Tuning a minibinder against an ASCH domain-containing protein

The starting design is a largely helical, 71-residue minibinder modelled against an ASCH domain-containing protein from Rhodobacterales. Every structure and outcome here comes from computation, and none from a laboratory measurement.

Target sequence: MNDHTENLNDTYPGAGTYCFGESKADSEAQLTLVRAGTKRLDCAALAEFGGDKDALPKVGRCDIATEWNGAPALVTKTTKVEQHRFCDVTWELAMDEGMGNSLADWKAYRSAYFGRNGGFDPEMMLVFERFDVVEDLAGRGITPTKD

Starting design: GESEEERIAMIRAIRELLEDAGFRIKNLYRYLNKLSREEAQEVYDAIEEAIKRNPTAHYQIFKAILERFAR

A model of the two together, with the target as the first chain:
């Protein structure tokens, strides 16, 4: 059964598939925060987009967040995109990523993340994407079944 | 350097290959930025083969990309 590709794309045309975090454990933690309502923001380094303007996040687009195994988990809708240097980020912005309880916590998580993923520079430009949850796909029973 | 430009061009080619097949991966560069140019070529070839073998292999392809990202 391939509900992920055909049924979801009918409901959410043009949706891209993505996964939070950089490991199974990180992804599960972030999905938990999104489901609890404490995470509504994600970020990437601008350099990650390789100068490809078509790859940048786009306000109004729905996309499909998956579990680490690729199974669809949530549908998100991008509501705002902003760019800020890492060093200019305020707690009022960063708190919605759900990475701890202070700006220092957020900086520790993200500087380590970027250090592992392309290099860290306090003046690096980040792309922040704010999103709403449009649908929690657990209600659809989309978990693949063996047969 | 030049190897970096070639690496980025290969990742862009992977995005185009997926989109031509009707698959979109949001933030694709995030998952592939750790790859060398040679690894990106290997990924491109594997995706092309996977799509030819099974045009609905979207989730298997994405899962494989995540597994490489986690390395």

The binder sits mostly on target loops. Its own loop residues R24 and K26 pair backbone to backbone with target T17. Helices 1 and 2 face acidic target residues, including E48 and D52, while helix 4 lays F62, L66 and F69 across the surface around target C19 and W68. Each mutant is made from the parent sequence, meaning the best design so far.

Binder Y59, in helix 4, rests against target T5 and P72. Does Y59Q make this binder stickier to the target?

Prediction: Yes, stickier. Q59 hydrogen-bonds to the backbone of target N69 and touches G70 and A71. A flexible amide probably suits this loop's exposed backbone better than a bulky ring. Y59Q joins the parent sequence.

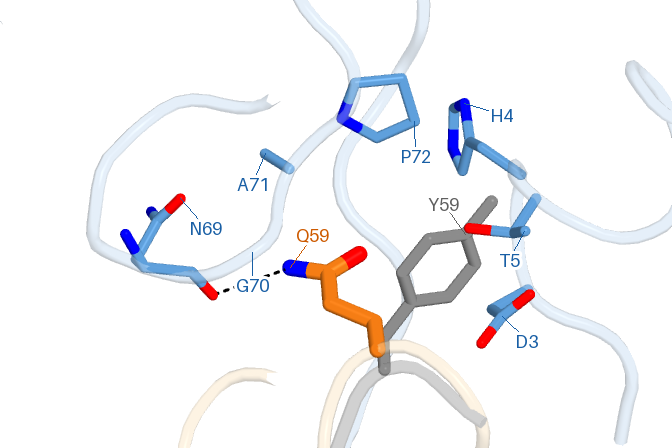
Y59Q beside target T5, N69, G70, A71 and P72, with the old side chain gray, the new one orange and target residues blue. Each close-up shows one of several predicted models, with close polar atoms joined by dashes; the text counts only contacts that most of the models share.

Binder R24 hydrogen-bonds to the backbone of target G14, touches G16 and lies near the similarly charged R61. How does R24Y affect recognition of the target?

Prediction: Recognition suffers greatly. Y24 keeps the backbone pairing and touches target G16 and R61, but the G14 bond disappears and the binder shifts. Any relief from charge repulsion seems outweighed here, and the mutation is dropped.

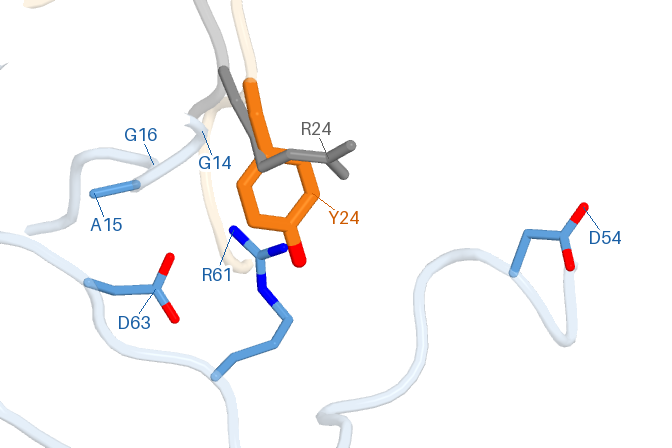
R24Y near target G14, G16 and R61.

Binder R15 in helix 1 forms a salt bridge with target D52, binder Y31 in helix 2 hydrogen-bonds to the target's C19 backbone, and binder loop residue A57 has no lasting contact. Determine whether binding rises after R15W/Y31L/A57G.

Prediction: No, it falls sharply. W15 leans on target A55, while L31 and G57 do not engage. Losing the salt bridge and hydrogen bond may explain the fall, though their effects cannot be separated. The parent sequence stands.

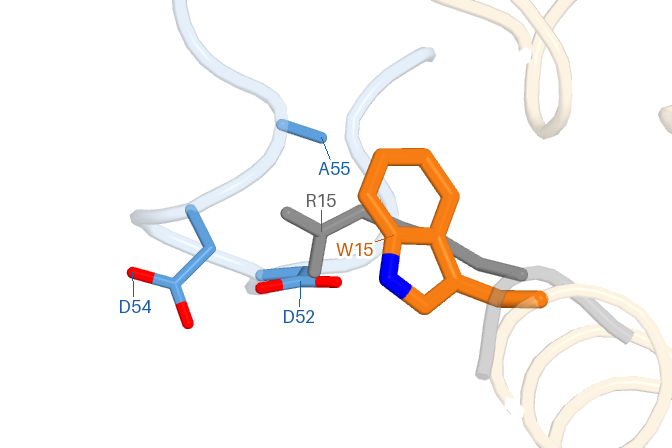
R15W near target D52, D54 and A55.

Binder loop residue F23 lies against target T17. Does F23Y make the binder stickier?

Prediction: No, about equally sticky. Y23 keeps that contact and adds a hydrogen bond to target T17, which may only replace a bond to water. F23 stays.

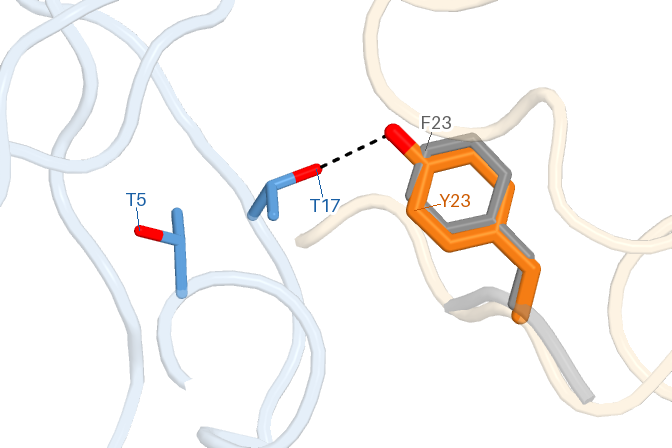
F23Y beside target T5 and T17.

Binder K26 forms salt bridges with target D63 and E129. In helix 4, H58 has no lasting contact, while F62 nestles against target T17, Y18, C19 and T66. What does K26E/H58Y/F62P do to recognition?

Prediction: Recognition suffers severely, and the mutant is discarded. It has no reliable placement on the target, so new contacts cannot be read. Glutamate facing acidic residues and proline inside a helix are both plausible causes.

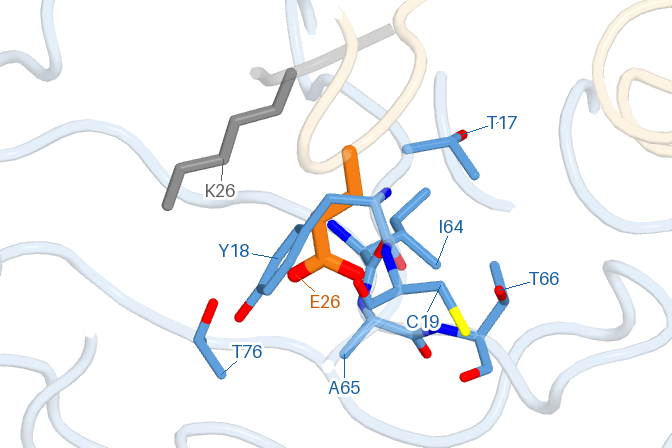
K26E, with the mutant laid onto the parent's pose, near target T17, Y18, C19 and T66.

Binder R15 pairs with target D52, and binder R30 in helix 2 reaches target D42 and the C43 backbone. Binder loop residue T56 has no regular partner. Determine whether binding rises after R15K/R30K/T56Y.

Prediction: Yes, it rises. K15 forms salt bridges with target D52 and D54, K30 hydrogen-bonds to the target backbone at C19 and G21, and Y56 stays unengaged. Binder R24 also gains a salt bridge to target D54, while binder R12 trades target D52 for the G50 backbone. The shorter lysines may place their charge better, but no mutation can be credited individually. All three enter the parent sequence.

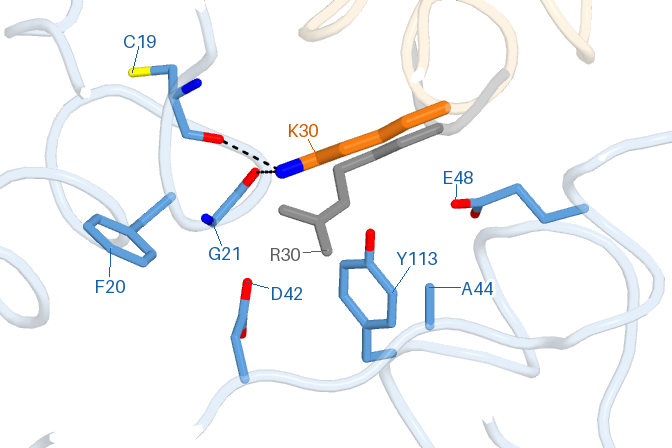
R30K among target C19, G21, D42 and E48.

Binder R24 now engages the side chain and backbone of target D54, while binder Y56 and helix 4 residue E67 lack stable contacts. Does R24Y/Y56P/E67M make the binder stickier?

Prediction: No, far less sticky. Y24 retains only the backbone pairing with target T17, P56 and M67 add no contacts, and binder K15 loses target D54. Lost charge pairing or a loop strained by proline could contribute. Nothing is carried forward.

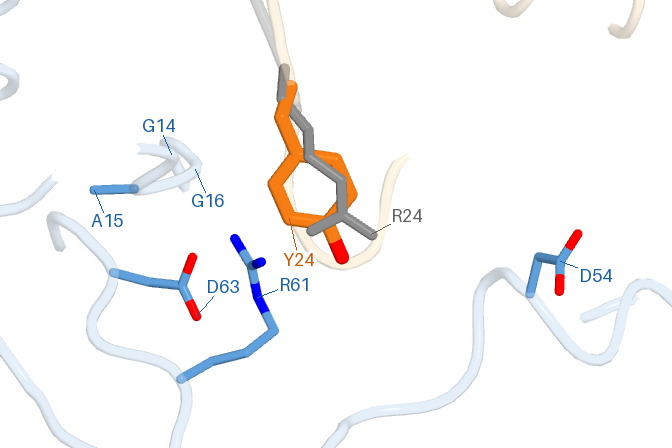
R24Y near target G16, D54 and R61.

R71, the binder's last residue, has no persistent contact with the target. How does R71Q affect recognition?

Prediction: Recognition looks essentially the same. Q71 is equally unengaged, which probably explains the indifference. The parent sequence keeps R71.

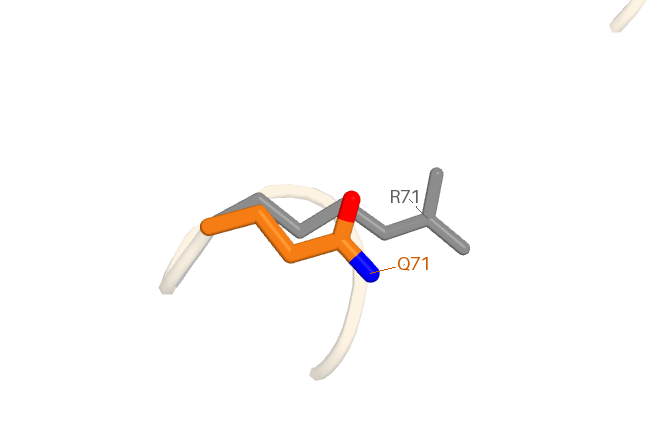
R71Q, with no target residue close enough to draw.

Binder R24 pairs with target D54, binder K63 in helix 4 touches target N69, and binder E67 has no target partner. Determine whether binding rises after R24Y/K63L/E67M.

Prediction: No, it falls. L63 still touches target N69, M67 remains free, and Y24 rests on target G16 and R61. The salt bridges to target D54 vanish, a possible contributor that this combination cannot isolate. The mutant is set aside.

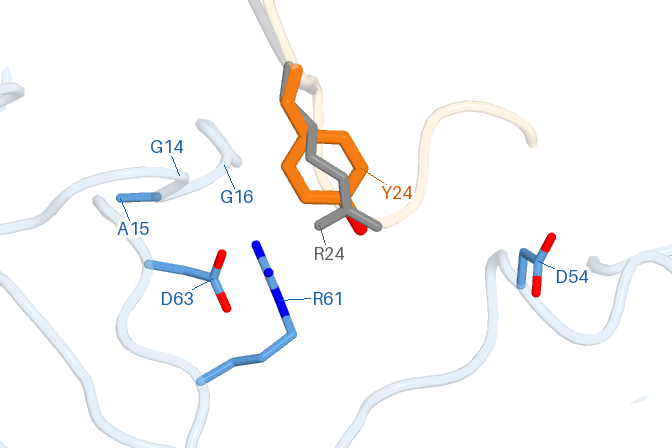
R24Y alongside target G16, D54 and R61.

Binder F69, near the end of helix 4, lies against target E22 and W68. Does F69L make the binder stickier?

Prediction: No, much less sticky. L69 reaches target W68 but not E22, and binder R12, Y29 and K34 also lose contacts. A broad aromatic ring apparently covers this patch in a way leucine cannot, so F69 stays.

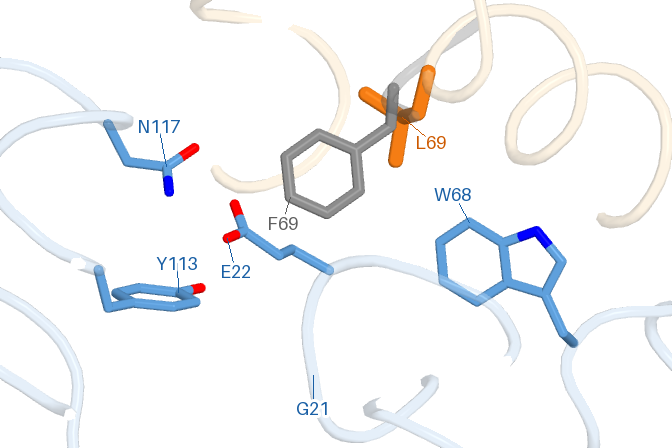
F69L beside target E22 and W68.

Binder R24 holds target D54, whereas binder A64 in helix 4 and R71 make no lasting contacts. What is the effect of R24Y/A64L/R71Q on recognition?

Prediction: Recognition looks essentially unchanged, and the parent sequence stands. Y24 keeps only its backbone pairing, L64 and Q71 do not engage, and the salt bridges to target D54 are lost again. Those bridges therefore seem dispensable in some settings. The contacts do not explain why this combination tolerates Y24.

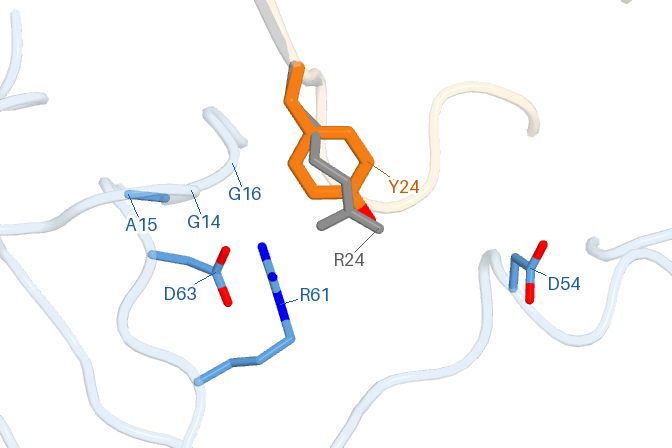
R24Y with target G14, G16, D54 and R61.

Binder P55 sits in a loop without a stable target contact. Determine whether binding rises after P55L.

Prediction: No, it falls steeply. L55 has no partner either, yet contacts change elsewhere: binder H58 meets target T5, and binder K15 and R24 lose their salt bridges to target D54. Proline's rigidity may hold the loop in a shape that positions the interface. P55 is retained.

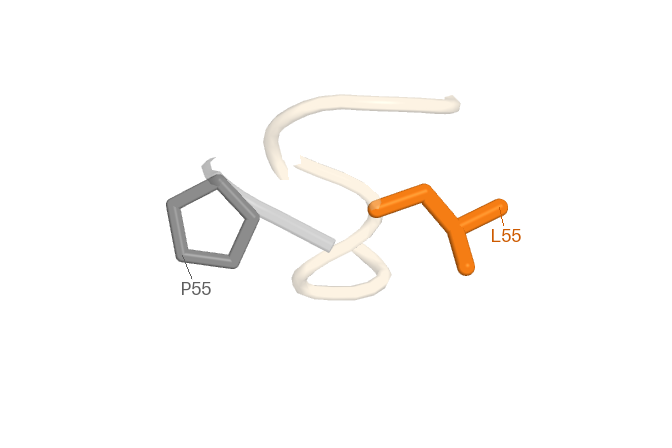
P55L, with the old binder laid onto the new pose and no target residue near enough to draw.

Binder R12 in helix 1 hydrogen-bonds to the target's G50 backbone. Binder loop residue N27 bonds to target E48 and touches F49, while binder L66 covers target C19 and W68. Does R12E/N27Q/L66V make the binder stickier?

Prediction: No, far less sticky. E12 disengages, Q27 keeps only target F49, and V66 keeps only target W68. Negative charge near an acidic loop, a lost hydrogen bond and thinner packing could each contribute. None of the mutations is kept.

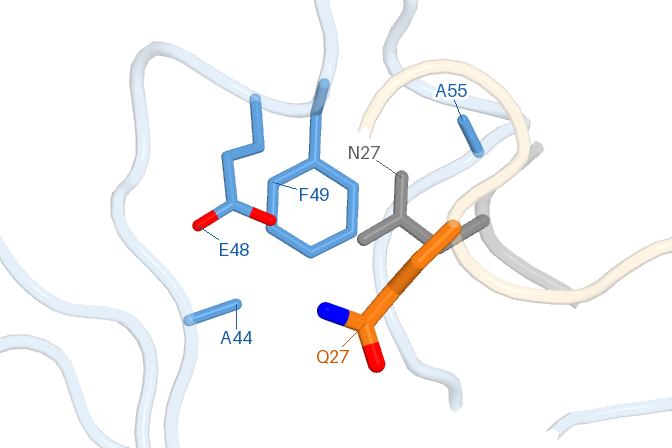
N27Q near target E48 and F49.

Binder F62 occupies the patch formed by target T17, Y18, C19 and T66. How does F62I affect recognition?

Prediction: Recognition suffers greatly. I62 makes no lasting contact, and the binder shifts. Hydrophobicity alone seems insufficient, since the shorter, branched isoleucine lacks the ring's reach and flat face. F62 stays.

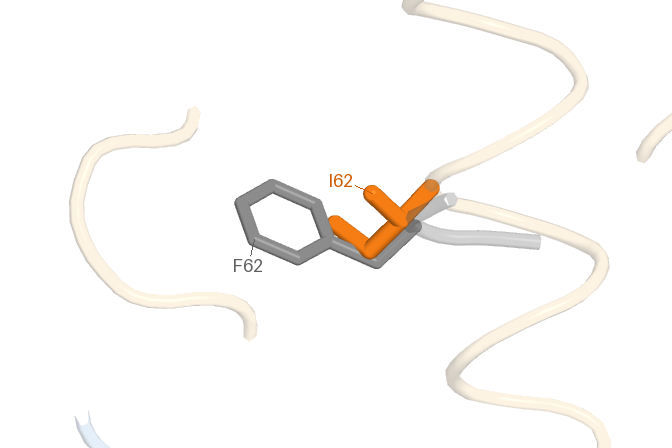
F62I, with the old binder laid onto the new pose and no target residue within drawing distance.

Binder F23 and F62 share target T17 as a neighbour, and binder K63 touches target N69. Determine whether binding rises after F23S/F62K/K63R.

Prediction: No, it falls a long way. S23 loses contact, K62 touches only target T17, and the binder moves, although R63 gains a hydrogen bond to the target's N69 backbone. The lost aromatic packing probably outweighs that gain. The parent sequence is unchanged.

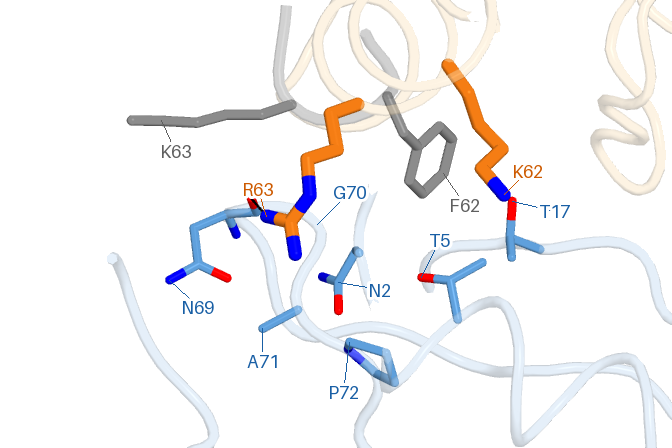
F62K/K63R near target T17, N69 and G70.

Binder loop residue I25 just grazes target T17, binder F62 fills the adjoining patch, and binder K63 meets target N69. Does I25K/F62E/K63Y make the binder stickier?

Prediction: No, much less sticky, and the mutant is dropped. The modelled complex is too uncertain to assign contacts. Putting a charge in place of the F62 ring is a plausible cause, though the other mutations may share the blame.

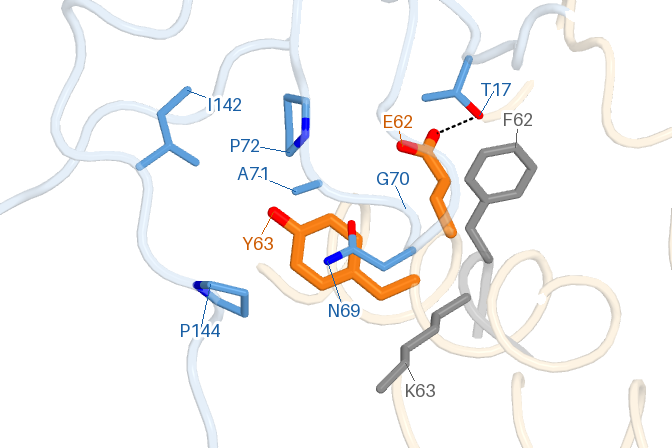
F62E/K63Y with target T17, N69, G70 and P72.

Binder K30 hydrogen-bonds to the target backbone at C19 and G21, binder Y31 does so at C19, and binder F62 presses on the same loop. What does K30Q/Y31L/F62N do to recognition?

Prediction: Recognition suffers heavily. Q30 moves to target A44 and E48, L31 disengages, and N62 reaches only target T17, forming a hydrogen bond. A weaker hold around target C19 is a likely shared cause. The parent sequence stands.

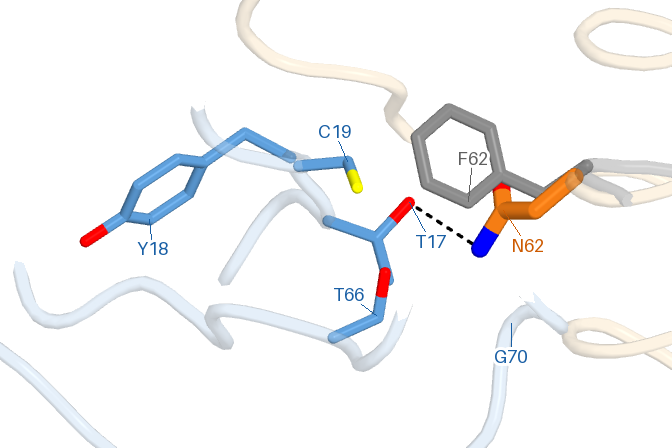
F62N near target T17, Y18, C19 and T66.

The best design overall carries R15K/R30K/T56Y/Y59Q and is predicted to bind far better than the start.

Final design: GESEEERIAMIRAIKELLEDAGFRIKNLYKYLNKLSREEAQEVYDAIEEAIKRNPYAHQQIFKAILERFAR

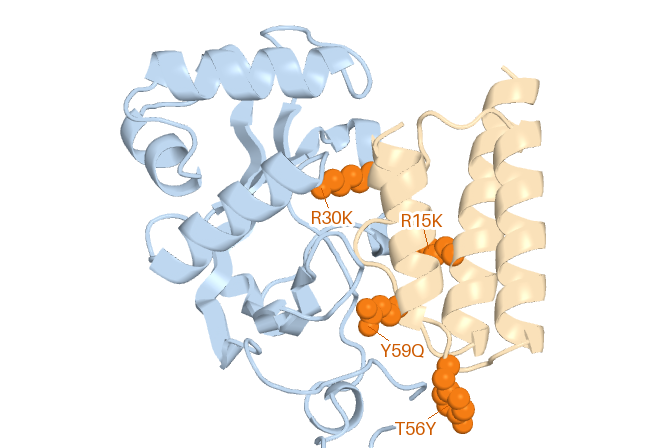
The final complex, with the target pale blue, the binder pale orange and side chains that differ from the start as orange spheres.

The predictions favor a binder with aromatic packing on helix 4: F62 against target T17, Y18, C19 and T66, and F69 against target E22 and W68. Binder L66 packs between them, and at binder position 59 glutamine suits the nearby target loop better than tyrosine. Binder position 23 accepts phenylalanine or tyrosine.

Around this packing, the favored design offers positive charges and hydrogen-bond donors. Binder K15 faces target D52 and D54, binder K26 faces target D63 and E129, and binder K30 and Y31 meet the target backbone around C19, though the evidence for these comes from combined mutations. Arginine is the safer choice at binder position 24, in the loop that pairs with target T17, since tyrosine there is tolerated in only one combination.

The predictions argue against replacing the rings of binder F62 and F69 with aliphatic side chains and, less directly, against polar residues at position 62 or acidic residues facing the target's acidic patches. They also favor keeping binder P55, which appears to support the interface without steadily touching the target.